A glutamate set among the leucines and isoleucines of a helix marks this site on a DUF2969 domain-containing protein from Apilactobacillus. The site also takes in a strand and a lysine-rich N-terminal loop, and the binder is an antibody Fv.

Target sequence: MSKGKKNIEVTLDTQNVNGEEREVLFVGKQEVGFIRQMDEEKFEAVFDEDNVFKAKSLDEGIELLISQYNLHKG

Starting Fv: VH: EVQLVESGGGLVQPGGSLRLSCAASGFFLNSFSMNWVRQAPGKGLEWVGEILNGLNDFTTHYAESVKGRFTISRDDSKNSLYLQMNSLKTEDTAVYYCARPIFKVKIKSGHKFFPGPWGQGTTVTVSS VL: DIVMTQTPLSLSVTPGQPASISCKSSQSLLDSSGITRLNWVLQKPGQSPQRLIYEASNRLSGVPDRFSGSGSGTDFTLKISRVEAEDVGVYYCMQMLSLTTFGQGTKLEIK

Co-folded model of the target and the binder:
């Protein structure tokens, strides 16, 4: 980490779609999926229409999407 | 669930060798640099070394105390991290942990930081 | 290598009283982007280490408000405003500016 290291930037962008707030995850320029809050401690991490996962926090949702991103690419 | 599990520890004589393994589950290693950290009995934490991801050509770095004797490697196809320990000394006696470092995610108001997992550790005892 | 020096090495505290742990680095931990590369780590008895504070002063999710980190340059402090029984363990400062090095650790016990 201390010198000359190359990193891929991971970005979370807040978006509103038809009044629904979403946190969209990017790895570099590639959209991986999004997280939406359903209730105070209830979130959904949406990788695609067939891969929707429950999470208890935004942070858990981010970890789920990053894990699914690696599986999807592989 | 994100998890790391170390194995391969044991009793070895000074001058001997051991190979430790660290199996990852719930995430893929290939996007991450990985670390080895050790803790001698009754002592504090000591960083052993790191291996970077493929974007950084799997470059390794080591603590001065182990340089030339220890080699870190990874096999992303087996989702596993390894520590080859040669020319072991009594001062290498420790619990050895593998760890995923903190990573960060950029947001509008700055960054979110993710602590990453530590394994439960595997014990290496170097004694005559 | 950057040397990290913690004081005290052992601390015995009456429940409900504050605790303060000092960490000094042999060189500034401020990186070129203005980020201080210091973390605080707790190892509870019988457990693997866990991170508490990153970038000197930011608590990780799930870390109680009674923990606070401060400092800059070479001098850093971790404070616990009211020590509870669950806070028992060994606290390490950890620099990540150049490779990684830990302080010696501070063992926190309850009187």
């Amino acid at each position: 980490m201390s010198k000359g290291k190359k990193n891929i930037e991971v970005t979370l962008d807040t978006q509103n779609v038809n009044g629904e707030e979403r946190e969209v995850l990017f790895v570099g320029k590639q959209e991986v999926g999004f997280i939406r809050q359903m209730d105070e401690e209830k979130f959904e991490a949406v990788f695609d229409e067939d891969n929707v996962f429950k999470a208890k926090s935004l942070d858990e949702g981010i970890e789920l999407l990053i894990s699914q991103y690696n599986l999807h690419k592989g | 669930e994100v998890q790391l599990v170390e194995s391969g520890g044991g009793l070895v004589q000074p001058g001997g060798s051991l190979r430790l393994s660290c199996a990852a589950s719930g995430f893929f290693l290939n996007s991450f640099s990985m670390n080895w950290v050790r803790q001698a009995p009754g002592k504090g934490l000591e960083w052993v070394g790191e291996i970077l991801n493929g974007l950084n050509d799997f470059t390794t770095h080591y603590a001065e105390s182990v340089k030339g004797r220890f080699t870190i490697s990874r096999d992303d196809s087996k989702n596993s991290l390894y520590l080859q320990m040669n020319s072991l000394k009594t001062e290498d006696t420790a619990v050895y942990y593998c760890a995923r470092p903190i990573f960060k995610v950029k947001i509008k108001s700055g960054h979110k930081f993710f602590p990453g997992p530590w394994g439960q550790g595997t014990t290496v005892t170097v004694s005559s | 290598d950057i040397v990290m020096t913690q004081t005290p090495l052992s601390l015995s505290v009456t429940p409900g009283q504050p605790a303060s742990i000092s960490c000094k680095s042999s060189q500034s931990l401020l990186d070129s982007s203005g980020i201080t590369r210091l973390n605080w780590v707790l190892q509870k008895p019988g457990q693997s280490p866990q991170r508490l504070i990153y970038e000197a002063s930011n608590r990780l999710s799930g870390v109680p408000d009674r923990f606070s980190g401060s400092g800059s340059g070479t001098d850093f402090t971790l404070k616990i405003s009211r020590v509870e029984a669950e806070d028992v363990g060994v606290y390490y400062c950890m620099q990540m500016l150049s490779l990684t090095t830990f302080g010696q650790g501070t063992k926190l016990e309850i009187k």

All structures here are computed, and every effect on binding is a judgment of the modelled interface rather than a measurement. The prefixes H: and L: mark the antibody's heavy and light chains, each numbered sequentially, and unprefixed residues belong to the target. Each design is compared with the parent, the best design so far.

## Design 1: H:V105L and H:F114R

Together, these CDR-H3 changes are expected to reduce affinity sharply. In the parent, H:Val105 rests on the target strand from Val10 to Leu12, while H:Phe114 covers Asp59, Ile62 and Glu63 on the helix. The variant cannot be placed reliably on the target. Leucine may crowd the strand, or arginine may replace the ring poorly despite the nearby acids, but the two effects cannot be separated. Both changes are dropped.

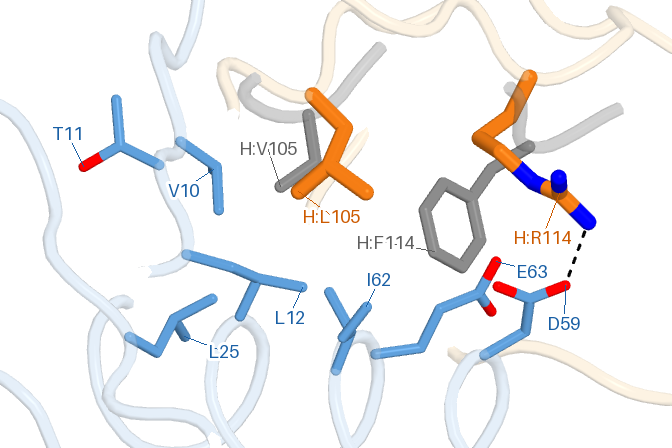
H:V105L and H:F114R, with old side chains in gray, new ones in orange, and target residues including Val10, Leu12, Ile62 and Glu63 in blue. Only one of the repeated predictions is pictured each time, with dashes for its possible hydrogen bonds; the description keeps to bonds found in a majority of the models.

## Design 2: H:S31V

This CDR-H1 change is expected to enhance affinity. Serine hydrogen-bonds to target Asn70, whereas valine lies against Ile66 and Ser67. Covering this partly hydrophobic stretch of helix appears to outweigh the lost bond, even though Glu63 also loses its salt bridge to H:Arg100 and its contact with H:Phe103. This design becomes the parent.

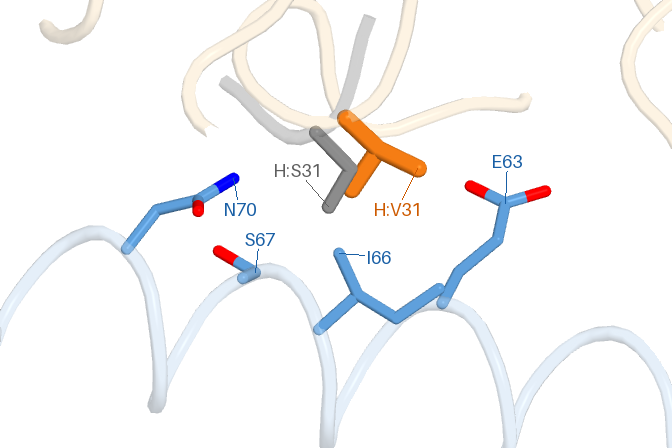
H:S31V near target Glu63, Ile66, Ser67 and Asn70, with the old binder laid onto the new pose.

## Design 3: H:F32R

Arginine at the next CDR-H1 position is expected to reduce affinity greatly. The phenylalanine only grazes target Glu63, while arginine forms a salt bridge with it, and H:Glu50 gains one with Lys5. These gains do not explain the result. The ring may support the loop's shape, or burying a charge may cost more than the pairing returns. H:Phe32 stays.

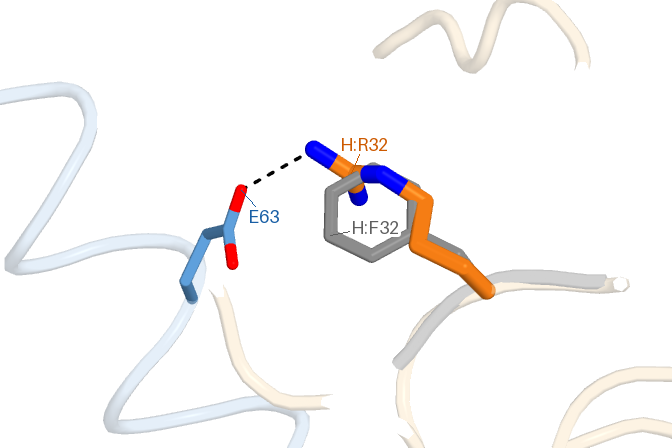
H:F32R beside target Glu63.

## Design 4: H:N30L and H:F103K

This pair is expected to reduce affinity by a wide margin. In CDR-H1, H:Asn30 hydrogen-bonds to target Ser67 and Asn70, and in CDR-H3, H:Phe103 spans Val10 and Ile66. No dependable pose emerges for the variant. Leucine cannot make side-chain hydrogen bonds, and lysine brings charge to a hydrophobic patch, so either could be responsible. Neither is kept.

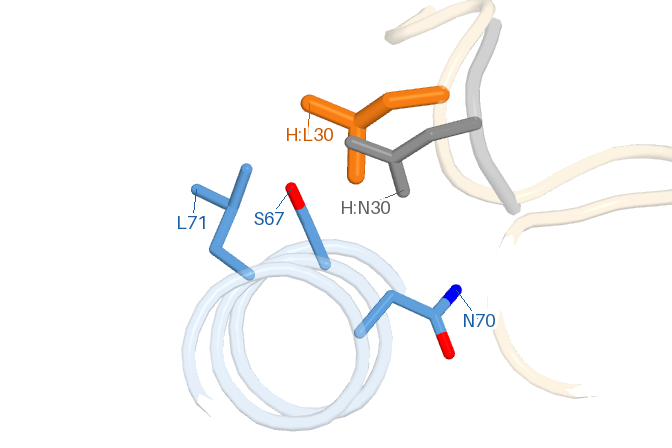
H:N30L near target Ser67, Asn70 and Leu71, with the variant laid onto the parent's pose.

## Design 5: H:L29F

A larger side chain here in CDR-H1 is expected to reduce affinity. Neither residue touches the target consistently, yet in CDR-H2, H:Leu52 loses contact with Lys5 and H:Asn56 loses its hydrogen bond to the Lys6 backbone. The added bulk may displace the neighboring loop, and the parent keeps its leucine.

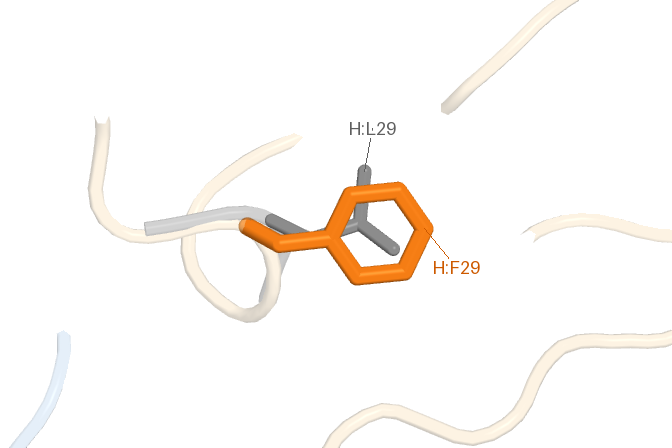
H:L29F, with no target residue close enough to draw.

## Design 6: H:F28I

This CDR-H1 change is expected to enhance affinity strongly. Isoleucine touches target Glu63, Leu64 and Ser67 just as phenylalanine does, but its backbone now hydrogen-bonds to Glu63. H:Leu55 also gains a backbone hydrogen bond to Lys73. The smaller, branched side chain probably lets the loop settle closer to the helix while preserving the packing. This design becomes the parent.

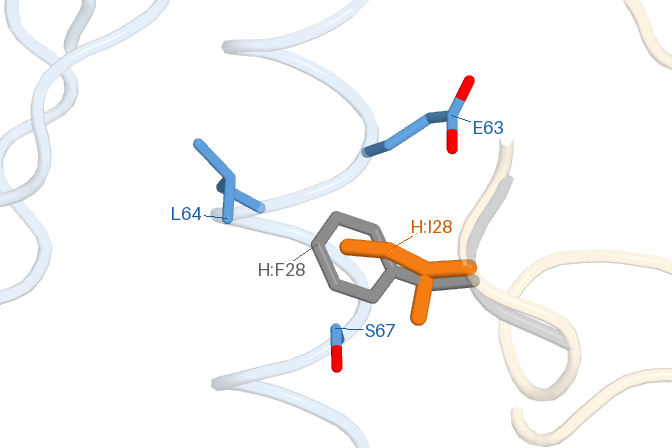
H:F28I against target Glu63, Leu64 and Ser67.

## Design 7: H:K112I

Affinity is expected to stay about the same with this CDR-H3 change. Isoleucine retains the lysine's packing against target Leu58 and Ile62 but gives up the salt bridge to Asp59, and L:Ser33 loses a hydrogen bond to Asn7. The charge pair may contribute little, or a more hydrophobic contact may offset it. The parent stands.

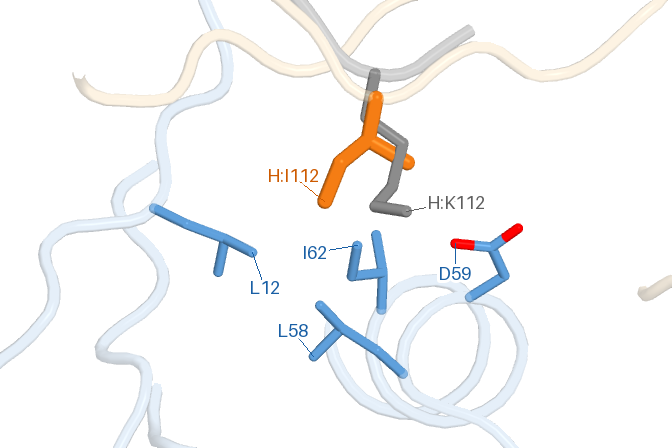
H:K112I among target Leu12, Leu58, Asp59 and Ile62.

## Design 8: L:M96D

Aspartate at this CDR-L3 position is expected to leave affinity essentially unchanged. Like methionine, it only brushes target Lys5, and no salt bridge forms despite the opposite charges. The backbone bond from H:Leu55 to Lys73 disappears without evident cost. The change is not kept.

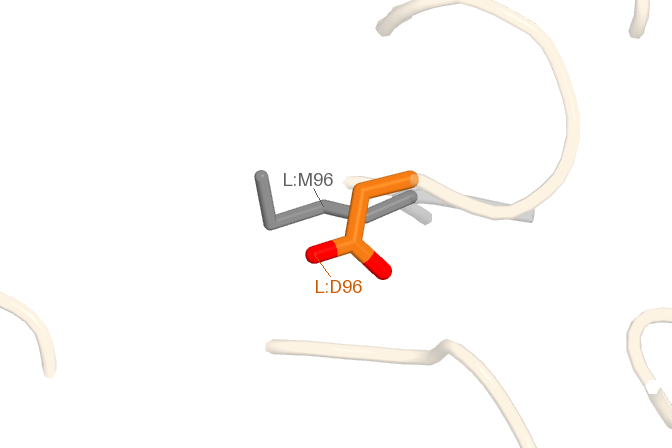
L:M96D, with no target residue near enough to show.

## Design 9: L:L97Y

This CDR-L3 change is expected to be neutral for affinity. Leucine skims target Met1 and Ser2, while tyrosine makes a main-chain hydrogen bond with the Met1 backbone. Chain ends are often mobile, which may explain why the bond adds so little. The parent is retained.

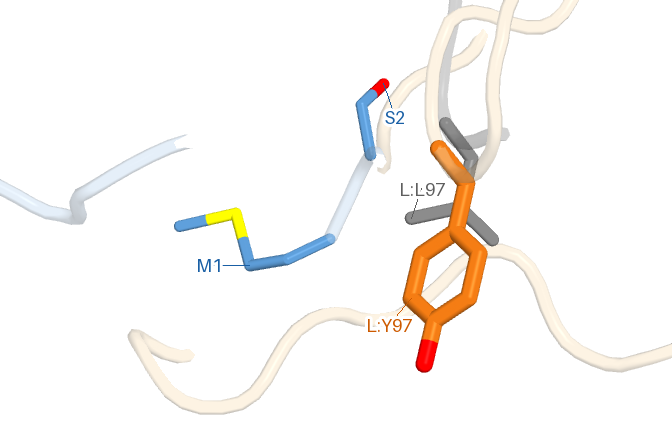
L:L97Y beside target Met1 and Ser2.

## Design 10: L:S32N

Little difference in affinity is expected from this CDR-L1 change. Serine makes slight contact with target Asn7, and asparagine has no lasting contact at all, suggesting a peripheral position. The H:Leu55 bond to Lys73 again lapses with no apparent penalty. Serine stays.

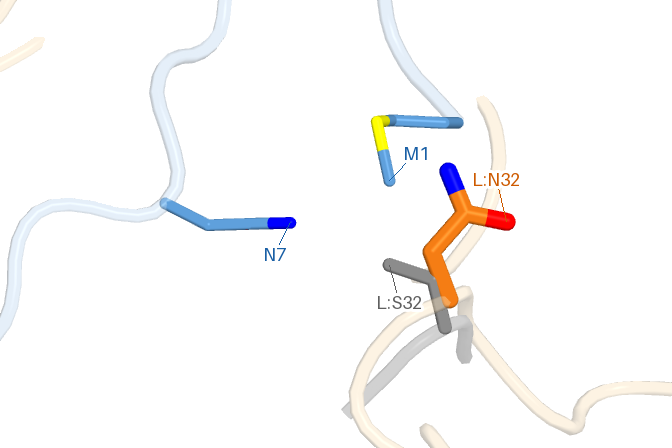
L:S32N near target Met1 and Asn7.

## Design 11: H:P101D and H:F113V

These CDR-H3 changes are jointly expected to enhance affinity. Neither position has a persistent target contact before or after, so the contacts do not explain the gain. Replacing a rigid proline and a bulky ring may help the loop present its other residues, though neither change can be credited alone. Both pass into the new parent.

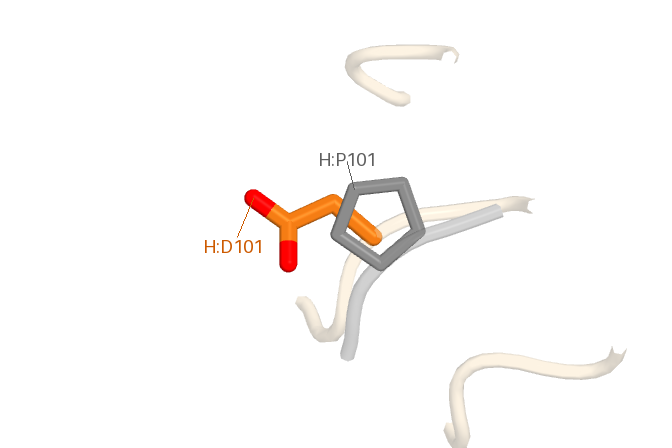
H:P101D, with no target residue within drawing range.

## Design 12: H:K112I and L:L97Y

Combined on the new parent, these changes are expected to leave affinity about where it is. H:Ile112 loses the salt bridge to target Asp59 and now only grazes the helix and Leu12. L:Tyr97 makes faint contact with Met1 and Ser2. The result agrees with each change tried separately, and neither is adopted.

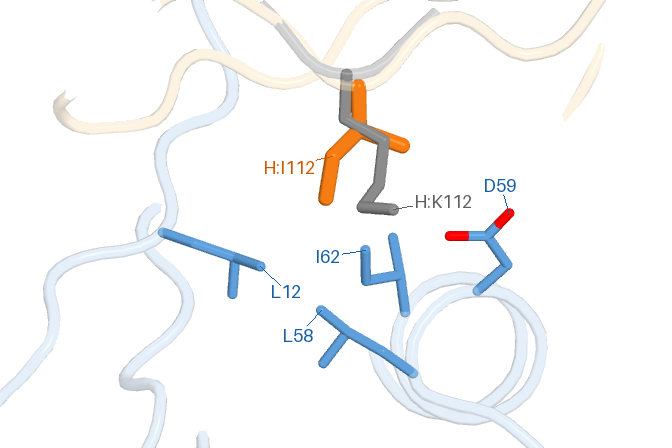
H:K112I near target Leu12, Leu58, Asp59 and Ile62.

## Design 13: L:L99F

Phenylalanine here in CDR-L3 is expected to make no appreciable difference to affinity. Unlike leucine, it reaches target Ser2, adding packing and a backbone hydrogen bond, while H:Leu55 loses contact with Ile66. The gain and loss may cancel, or both may be minor. The parent carries on.

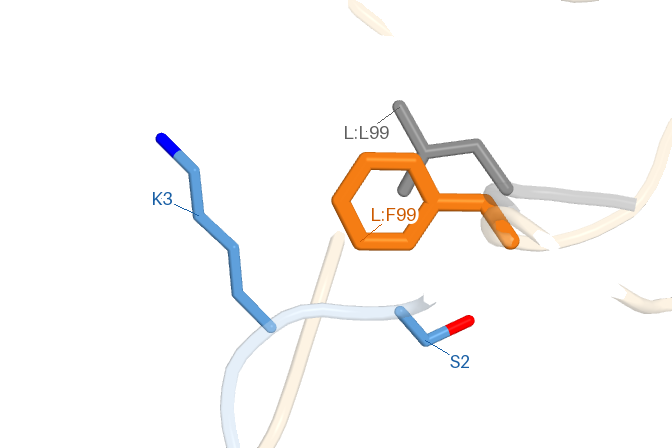
L:L99F beside target Ser2 and Lys3.

## Design 14: H:K106N and L:S98N

Affinity is expected to hold steady with this pair. In CDR-H3, H:Asn106 hydrogen-bonds to target Glu9 where lysine rests against it, and both residues touch Thr11 and pair with the backbone of Val10 and Leu12. That main-chain pairing probably matters more than the side chain. In CDR-L3, L:Asn98 stays at the fringe near Ser2. Again H:Leu55 loses Ile66, and neither change is kept.

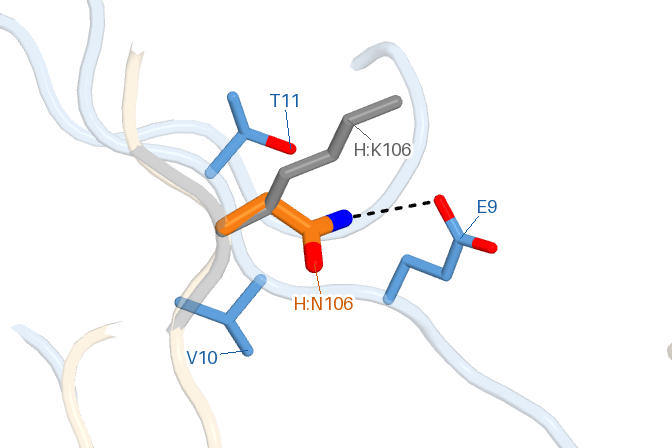
H:K106N along target Glu9, Val10 and Thr11.

## Design 15: H:G54N and H:N56D

These CDR-H2 changes are expected to reduce affinity severely. In the parent, the H:Gly54 backbone hydrogen-bonds to target Lys73, and H:Asn56 bonds to the Lys6 backbone. The variant's placement is too uncertain to read contacts from. Glycine may permit a turn that asparagine strains, while aspartate lacks asparagine's side-chain hydrogen-bond donor. Either could matter, and both changes are dropped.

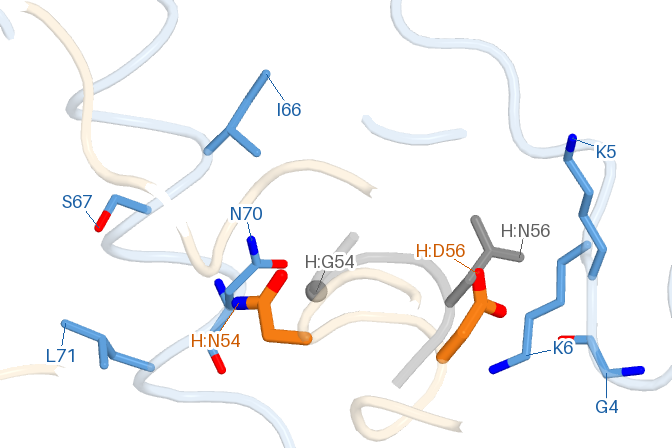
H:G54N and H:N56D near target Lys5, Lys6, Ile66 and Asn70, with the variant laid onto the parent's pose.

## What the predictions favor

Design 11 is the best overall. It carries H:F28I, H:S31V, H:P101D and H:F113V, and its predicted affinity is far higher than that of the starting Fv.

Final Fv: VH: EVQLVESGGGLVQPGGSLRLSCAASGFILNVFSMNWVRQAPGKGLEWVGEILNGLNDFTTHYAESVKGRFTISRDDSKNSLYLQMNSLKTEDTAVYYCARDIFKVKIKSGHKVFPGPWGQGTTVTVSS VL: DIVMTQTPLSLSVTPGQPASISCKSSQSLLDSSGITRLNWVLQKPGQSPQRLIYEASNRLSGVPDRFSGSGSGTDFTLKISRVEAEDVGVYYCMQMLSLTTFGQGTKLEIK

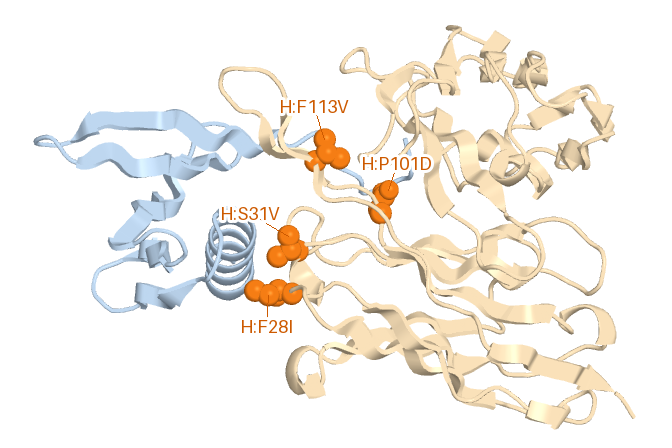
The final complex, with the target in pale blue, the binder in pale orange, and side chains that differ from the start as orange spheres.

The predictions favor an interface carried by the heavy chain. Along the target helix from Glu63 to Ser67, they prefer compact, branched hydrophobic side chains, H:Ile28 and H:Val31, beside a polar H:Asn30 that bonds to Ser67 and Asn70. In CDR-H3, the favored design keeps aromatic H:Phe103 and H:Phe114 over Ile66 and Ile62, small hydrophobic H:Val105 on the strand, and backbone pairing through H:Lys106. It includes H:Asp101 and H:Val113 as a pair, and in CDR-H2 it retains flexible H:Gly54 and the amide of H:Asn56.

The predictions disfavor extra bulk at H:Leu29 and arginine in place of H:Phe32, even with a new salt bridge. Charges replacing H:Phe103, H:Phe114 or H:Asn56 also look risky, although that evidence comes only from paired changes. The salt bridge to Asp59 appears dispensable, and added light-chain contacts with the target's N-terminus bring no predicted benefit.